# Side-chain replacements in an antibody Fv against a TfoX N-terminal domain-containing protein

A loop tryptophan, flanked by glutamates and neighbouring helices, marks the site on the TfoX N-terminal domain-containing protein that this Fv addresses. All structures and binding effects described here are computed, and none has been measured.

Target: MATSKEGKDFILEQTSLLDCVTARPMMGEYLLYNDGLLFGGIYDERLLVKIVPENEKYNMEEVIPYKGAKPMYHLEETWNRELVRDIILDTCKGLPINTKK

Starting Fv: VH: EVQLVESGGGLVQPGGSLRLSCAASGFISNKDVMNWVRQAPGKGLEWVSWIIQRFGLIYYADSVKGRFTISRDNAKNSLSLQMNSLRDEDTAVYYCARMKPSRFGLSSDVWGQGTTVTVSS VL: DIQMTQSPSSVSASVGDRVTITCRASQGIYRNLAWYQQKPGKAPKFLIYAASRLYSGVPSRFSGSGSGTDFTLTISSLQPEDFATYYCLQTDTYPWTFGGGTKVEIK

Co-folded model of the target and the binder:
Amino acid sequence: MATSKEGKDFILEQTSLLDCVTARPMMGEYLLYNDGLLFGGIYDERLLVKIVPENEKYNMEEVIPYKGAKPMYHLEETWNRELVRDIILDTCKGLPINTKK
Amino acid sequence: EVQLVESGGGLVQPGGSLRLSCAASGFISNKDVMNWVRQAPGKGLEWVSWIIQRFGLIYYADSVKGRFTISRDNAKNSLSLQMNSLRDEDTAVYYCARMKPSRFGLSSDVWGQGTTVTVSS
Amino acid sequence: DIQMTQSPSSVSASVGDRVTITCRASQGIYRNLAWYQQKPGKAPKFLIYAASRLYSGVPSRFSGSGSGTDFTLTISSLQPEDFATYYCLQTDTYPWTFGGGTKVEIK
């Protein structure tokens, strides 16, 4: 039992300055997408985002979400919806996107 | 236990300057939000400014932007508000407050008793 | 700027009464709303955050509800120490703004 429904619902509410954030359950945690782009997840009640050069300026703490996983950044300021929006957008900037052929 | 004590209030003429200080006893995390909140005589509360040390992230109410400067001195465990170009409407009791992050938002669990600023000719 | 409209501006009540105070935001603020209590000459006291979560040590007779634009603070059975002015604060959109306050007076 790693992330409660209440914790997930709160975190999603704090992403609401972005129109297209969705969560998909995964083994008691949640994967988070912005307009279909996987940018992070909710692990043990914590909002985590992928590490990219564009979000290094926020000086977030690196954490390992589970044994064997790549490090992620812990976005601790979930109370600040503008900061949450800005960090998610900067994270998405640093991620590869699907290219139509 | 954390306590906050404001100082530096007083009587000043319009256009003048004052520097308010807020001394903290006890530990203040770099994730905590430190705030100035003011209350004009006989009126309600007005949020003025906050700072998060971890990011150096600062915000000001529009009414004070460009005139007031918030800062934090970690070595002295203190918060400051430099107030320039003071106006009559800046007359208020100024409170210092620490808000702690929690799983479901910010809680405000420590307030000072306030310091009075009077702007009058 | 988000305007926070509190009503009523004052209420006269007796010990034991159920008191309801409302706060309406000029636009949706989700649940980013706090409630404060203030007695004359004292600093504000934190009661409720995230619209409905009681701060540690706050008596269970206080409750908050609402989301979006309409929010309510309820005191289920008014006690002598509850006569004070109550403020809501929205923390959704900068600048953060307080409501105008509701004074709860002894009848």

Numbering is sequential along each chain and follows no antibody scheme. Binder residues are labelled heavy or light, and unlabelled residues belong to the target.

In the starting model, heavy Val33, heavy Trp50, heavy Ile52, heavy Leu106 and light Trp96 surround Trp79. Basic binder side chains pair with nearby glutamates. Each mutant is built on, and compared with, the current lead, meaning the best design so far.

## 1. Heavy F104H + light R31H + light N32D

With these replacements, predicted binding suffers greatly. In the lead, heavy Phe104 of CDR-H3 rests on Glu6 and Phe10, light Arg31 pairs with Glu13, and light Asn32 grazes Gln14 and Arg81. The mutant cannot be placed reliably. Reduced hydrophobicity and a more negative CDR-L1 may both suit this acidic site poorly.

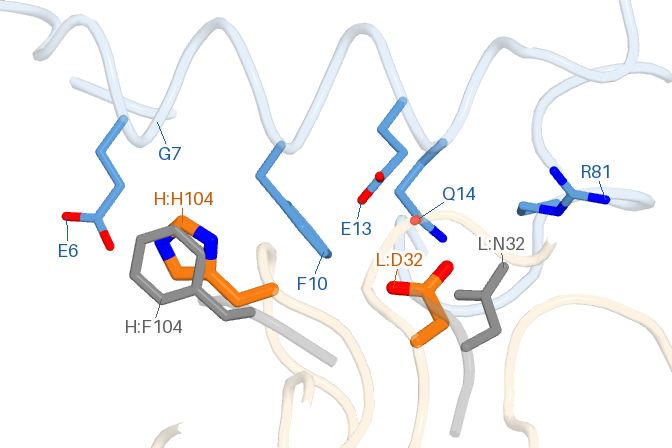
Heavy F104H + light N32D laid onto the earlier pose near Glu6, Phe10, Gln14 and Arg81, with old side chains gray, new ones orange and target residues blue. Each close-up shows one of several predicted models, with close polar atoms joined by dashes; the text goes by what most predictions agree on, which may be fewer bonds.

## 2. Heavy F55L + light Y30A + light T93S

Much tighter binding is computed for this mutant, which becomes the current lead. Heavy Leu55 keeps the phenylalanine's contact with Glu77 but leaves Tyr58 and Leu83. Light Ala30 still meets Glu13 and Arg81 while releasing Ser16, and light Ser93 gains a hydrogen bond to Glu82. New hydrogen bonds also join the light Gly28 backbone to Arg81 and light Asn32 to Gln14. Smaller side chains may let the loops settle closer, although no single replacement can be credited.

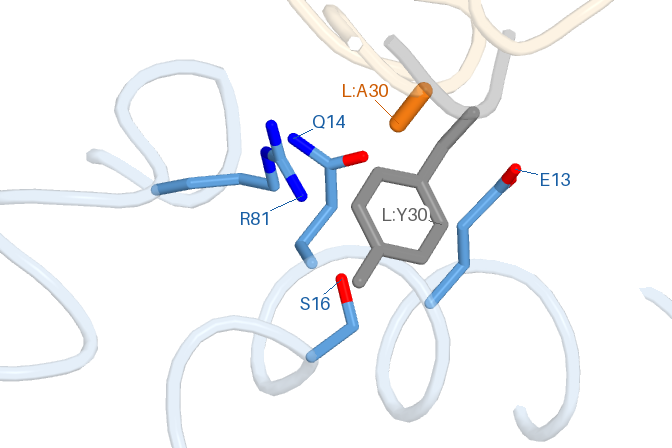
Light Y30A beside Glu13, Gln14, Ser16 and Arg81.

## 3. Heavy R54Y + heavy L57F + heavy F104W

Relative to the current lead, this set weakens the modelled association. Heavy Tyr54 trades the arginine's salt bridge with Glu77 for a hydrogen bond and packing. Heavy Phe57 engages Leu83 more fully and heavy Trp104 retains Glu6 and Phe10, but heavy Trp50 loses Trp79. The added aromatic surface apparently fails to offset these losses.

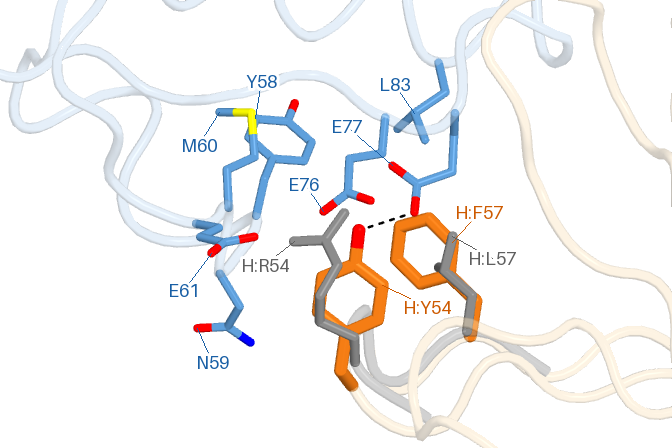
Heavy R54Y + heavy L57F near Asn59, Glu77 and Leu83.

## 4. Light D92V

With light D92V, predicted binding suffers. Valine in this CDR-L3 position still touches Arg81 but cannot form the aspartate's salt bridge. Light Ala30 also loses its packing against Arg81, as does light Arg31 against Glu13. A branched, nonpolar group may fit poorly beside these charged helical residues.

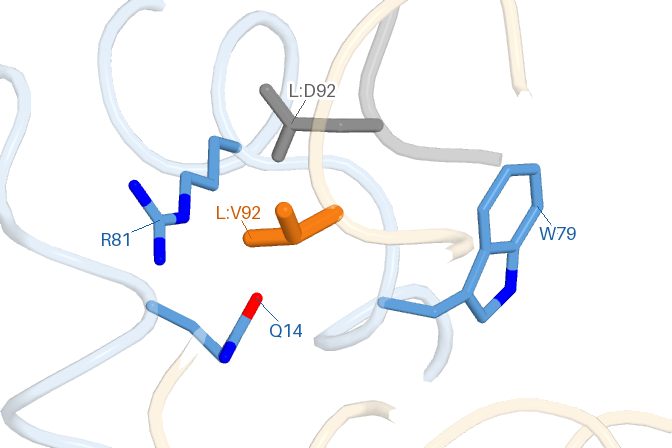
Light D92V with Gln14, Trp79 and Arg81.

## 5. Heavy F104M + light R53H

Essentially unaltered binding is computed for this pair, and the lead stands. Heavy Met104 covers Glu6 and Phe10 as the ring does. Light His53 only brushes Glu6, giving up the arginine's salt bridge, and light Ser93 loses its bond to Glu82. Heavy Arg54 gains packing against Asn59, so opposing effects may cancel.

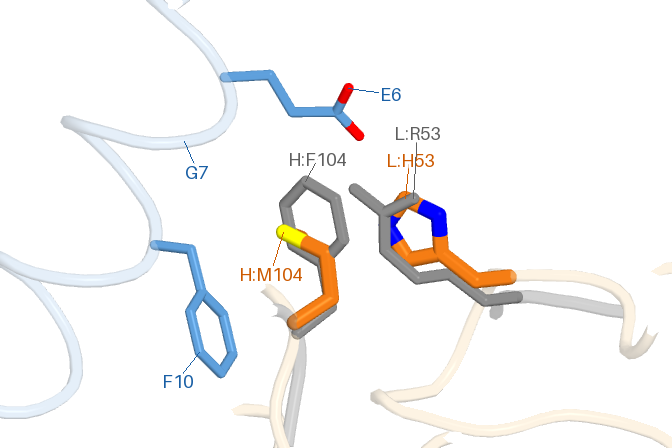
Heavy F104M + light R53H beside Glu6, Gly7 and Phe10.

## 6. Heavy S107G + light S93T

Relative to the current lead, this pair strengthens the predicted association and is carried forward. The restored light Thr93 lies against Glu82 instead of hydrogen bonding to it. Neither serine nor glycine at heavy 107 contacts the target steadily. Glycine might ease the CDR-H3 conformation, but the contacts do not explain the gain.

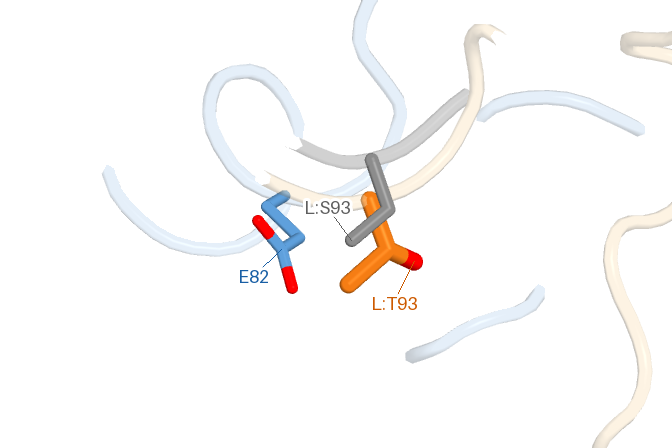
Light S93T next to Glu82.

## 7. Heavy F104I + light N32L + light D92I

With these replacements, expected binding suffers severely, and no dependable arrangement of the complex emerges. The aliphatic side chains can reproduce neither the hydrogen bond from light Asn32 to Gln14 nor the salt bridge from light Asp92 to Arg81. The aromatic ring facing Phe10 is also removed. Any of these may contribute.

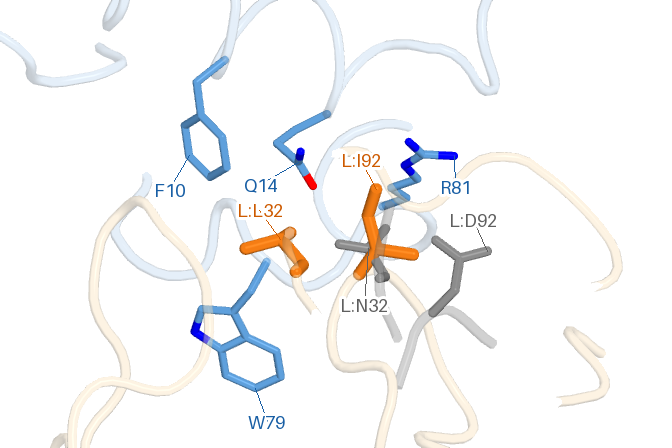
Light D92I + light N32L with Phe10, Gln14, Trp79 and Arg81.

## 8. Heavy L106F

Much weaker binding is computed for heavy L106F. Phenylalanine touches Trp79, as leucine does, but light Trp96 loses its own contact with that residue. The larger, more rigid side chain probably crowds the pocket that the two chains form around the target's indole ring.

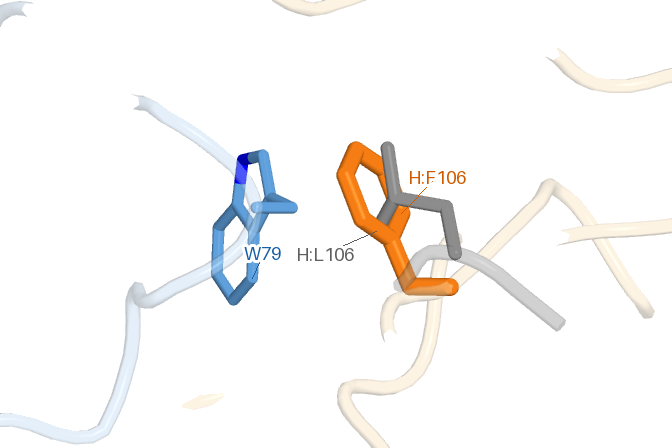
Heavy L106F beside Trp79.

## 9. Heavy F104M

Relative to the current lead, heavy F104M greatly weakens the modelled association. Methionine keeps Glu6 and Phe10 and adds Gly7, but neighbouring heavy Arg103 loses its salt bridge to Glu45. New light-chain hydrogen bonds to Glu13 and Asn80 do not compensate. Because mutant 5 tolerates this replacement, its cost seems to depend on the surrounding sequence.

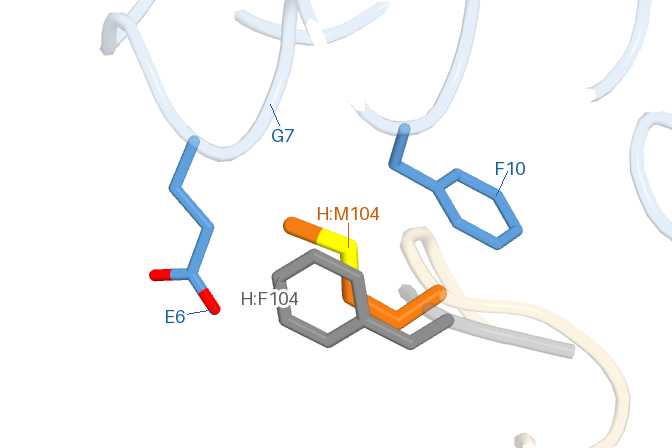
Heavy F104M against Glu6, Gly7 and Phe10.

## 10. Heavy I52R + light T93V

With this pair, predicted binding suffers. Heavy Arg52 exchanges the isoleucine's contact with Trp79 for salt bridges to Glu76 and Glu77, while light Val93 remains against Glu82. Heavy Arg54 loses its bridge to Glu77 and heavy Leu55 its packing there, although the light chain gains contact with Trp79. The new arginine may simply compete for an already engaged glutamate.

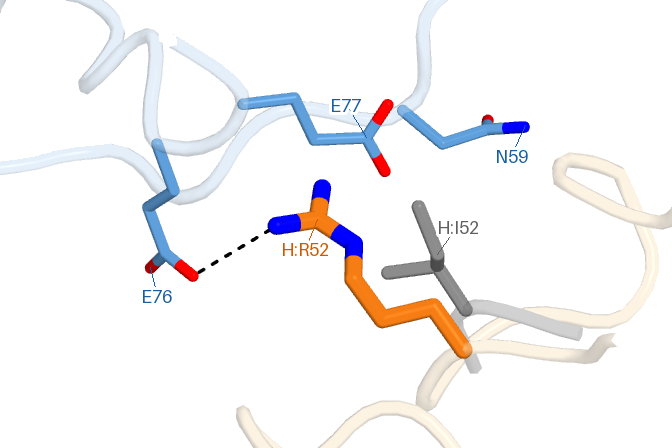
Heavy I52R near Asn59, Glu76 and Glu77, with the old binder laid onto the new pose.

## 11. Heavy R103F

Tighter binding is computed for heavy R103F, which enters the lead. The arginine bonds to Ser4 and pairs with Glu45. Phenylalanine instead nestles among Gly7, Ile11, Ile42, Glu45 and Arg46, and both its backbone and that of heavy Ser102 hydrogen bond to Thr78. Covering this partly hydrophobic patch between helix and strand plausibly outweighs a salt bridge, for which water competes.

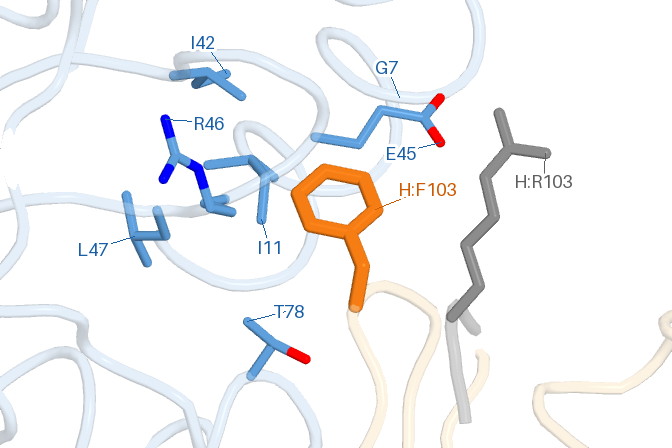
Heavy R103F among Gly7, Ile11, Ile42, Glu45, Arg46 and Thr78.

## 12. Heavy R54K + heavy G107P + light T93S

Relative to the current lead, this set does not appreciably alter the predicted association and is not retained. Heavy Lys54 drops the arginine's bonds to the Tyr58 and Asn59 backbone but pairs with Glu76 as well as Glu77, perhaps an even exchange. Heavy 107 and light 93 lack persistent target contacts in both models.

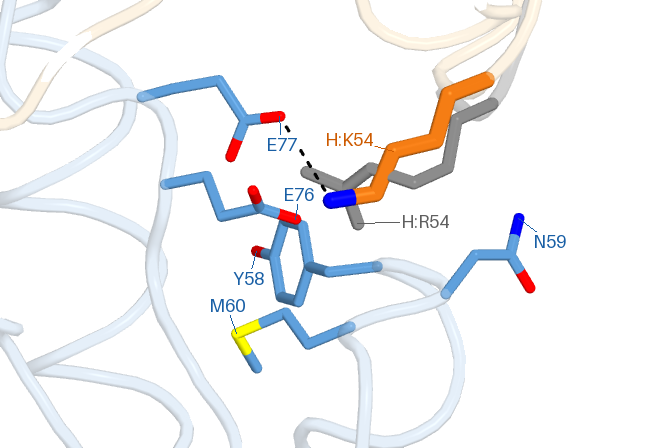
Heavy R54K with Tyr58, Asn59, Glu76 and Glu77.

## 13. Light A30S + light N32E + light D92E

With these replacements, modelled binding is largely unaffected, and the lead stays. Light Ser30 swaps packing for a hydrogen bond to Glu13. Light Glu32 gives up the bond to Gln14 and leans on Phe10, while light Glu92 bonds to Gln14 and preserves the Arg81 salt bridge. This polar network appears able to redistribute its contacts.

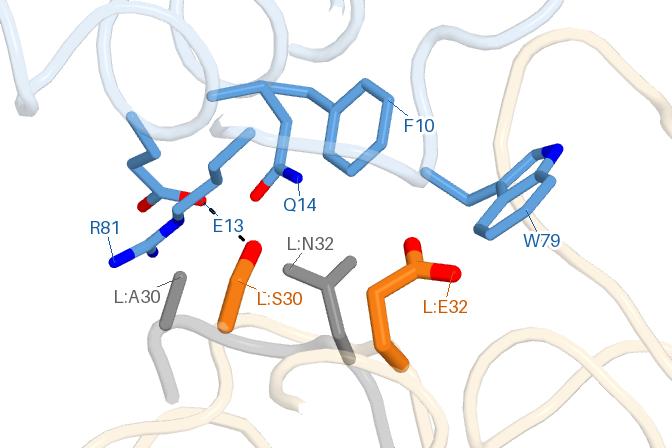
Light A30S + light N32E near Phe10, Glu13, Gln14 and Arg81.

## 14. Light P95L

Tighter binding is computed for light P95L, and it is carried forward. Neither residue touches the target steadily, so the effect is presumably indirect, perhaps through release of proline's constraint on CDR-L3. Light Thr91 gains a hydrogen bond to the Trp79 backbone, heavy Leu57 meets Leu83 and heavy Arg54 meets Glu61. Heavy-chain polar links to Tyr58, Glu77 and Thr78 are lost in exchange.

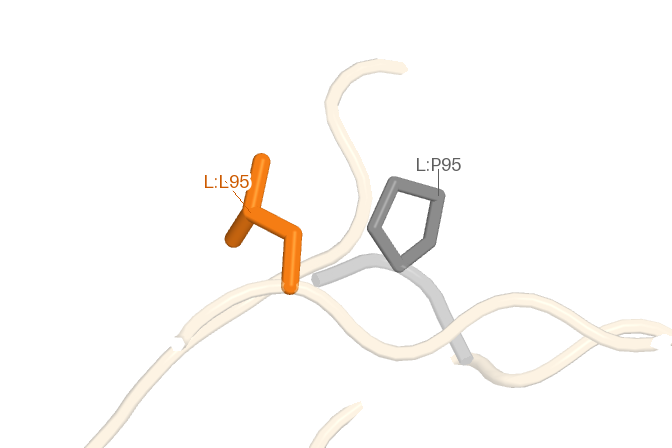
Light P95L, with no target residue close enough to be drawn.

## 15. Heavy W50Y + heavy L55V + heavy L57Y

Relative to the current lead, these CDR-H2 replacements weaken the predicted association. Heavy Tyr50 contacts Trp79 more fully than the tryptophan does, and heavy Tyr57 keeps Leu83. The shorter heavy Val55 holds Tyr58 but no longer reaches Glu77, and light Asn32 leaves Trp79. With heavy Arg54 also changing partners, no single cause stands out.

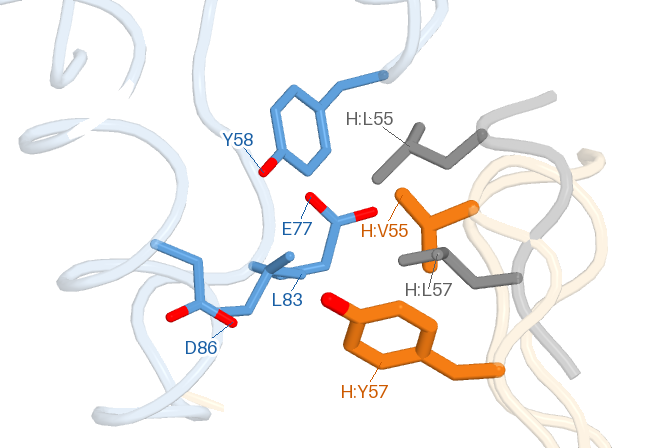
Heavy L55V + heavy L57Y with Tyr58, Glu77, Leu83 and Asp86.

## 16. Light D92S

With light D92S, expected binding is essentially unaffected, and the lead keeps aspartate. Serine preserves the backbone hydrogen bond with Arg81 but loses the salt bridge and packing, while contacts elsewhere shift in both directions. The charge thus looks dispensable here, suggesting that the penalty in mutant 4 reflects valine's shape or lack of polarity.

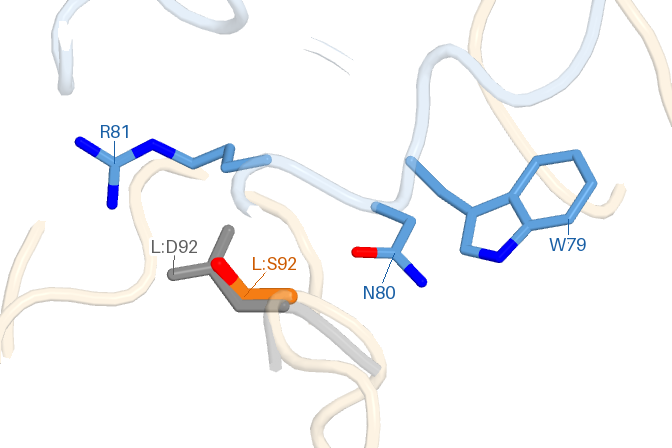
Light D92S beside Trp79, Asn80 and Arg81.

## 17. Light T93S

Nearly unaltered binding is computed for light T93S, so threonine remains. Both residues bond to Asn80 through their backbone, and serine hydrogen bonds to Glu82 where threonine packs. This equivalence hints that heavy S107G supplies the gain in mutant 6, although the backgrounds differ.

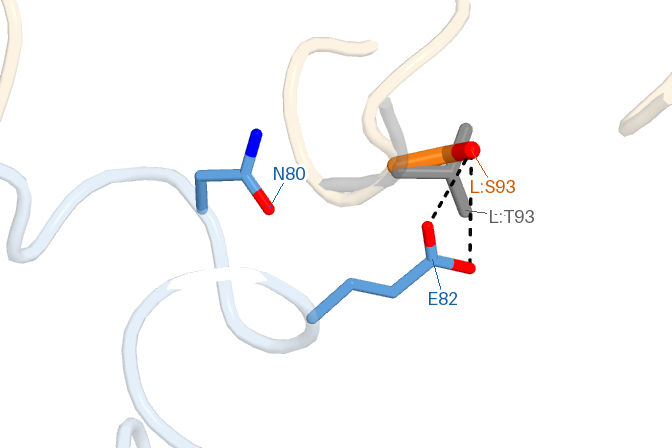
Light T93S with Asn80 and Glu82.

## 18. Heavy V33S + heavy F104W + light N32I

Relative to the current lead, this set weakens the modelled association. Heavy Ser33 loses the valine's contact with Trp79. Light Ile32 lies against Phe10, Gln14 and Trp79 but cannot keep the asparagine's hydrogen bond to Gln14. Heavy Trp104 adds bulk without new partners. A less complete Trp79 pocket and the missing bond are both plausible causes.

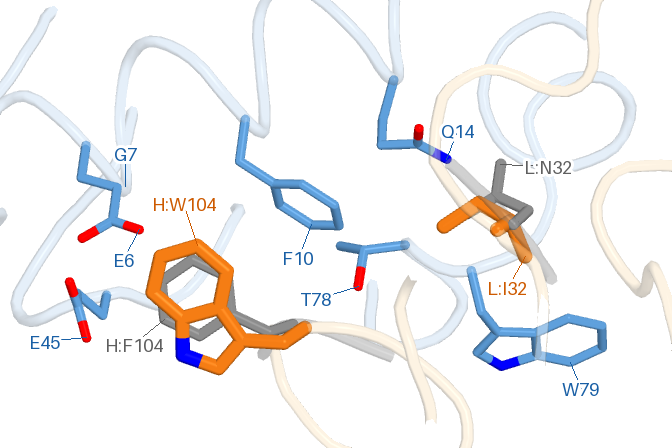
Heavy F104W + light N32I near Glu6, Phe10, Gln14 and Trp79.

## The final design and what the target wants

Mutant 14 is the best overall and is predicted to bind much more tightly than the starting Fv. It carries heavy F55L + R103F + S107G and light Y30A + P95L.

Final Fv: VH: EVQLVESGGGLVQPGGSLRLSCAASGFISNKDVMNWVRQAPGKGLEWVSWIIQRLGLIYYADSVKGRFTISRDNAKNSLSLQMNSLRDEDTAVYYCARMKPSFFGLGSDVWGQGTTVTVSS VL: DIQMTQSPSSVSASVGDRVTITCRASQGIARNLAWYQQKPGKAPKFLIYAASRLYSGVPSRFSGSGSGTDFTLTISSLQPEDFATYYCLQTDTYLWTFGGGTKVEIK

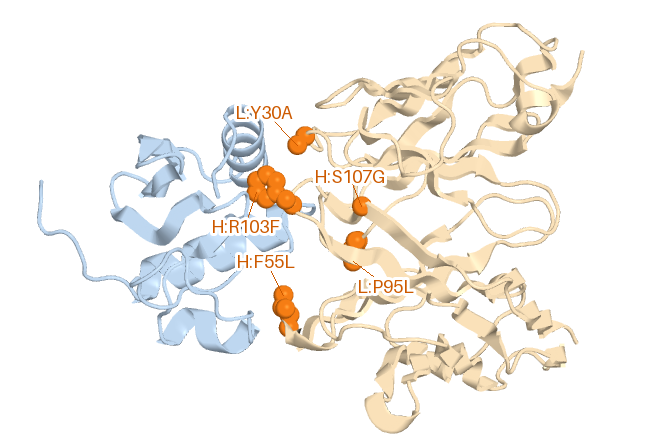
The final complex, with the target pale blue, the binder pale orange and side chains that differ from the start as orange spheres.

The predictions favor a closely fitted hydrophobic pocket for Trp79, built from heavy Val33, heavy Ile52, heavy Leu106 and light Trp96. They also favor phenylalanines at heavy 103, facing Ile11 and Ile42, and at heavy 104, facing Phe10.

Around this core, the preferred designs have leucines at heavy 55 and 57, a basic residue at heavy 54 and a small one at light 30. Polar side chains at light 32 and 92 suit the region around Gln14 and Arg81, and light 93 accepts serine or threonine. Leucine at light 95, and possibly glycine at heavy 107, help without steady target contact.

The predictions argue against phenylalanine at heavy 106 and branched nonpolar residues at light 92, and no mutant that replaces heavy Phe104 improves on its lead. Polar or charged replacements in the Trp79 pocket also look unfavorable, although they appear only in combinations. Despite the site's acidity, the models reward well-fitted packing more than additional salt bridges.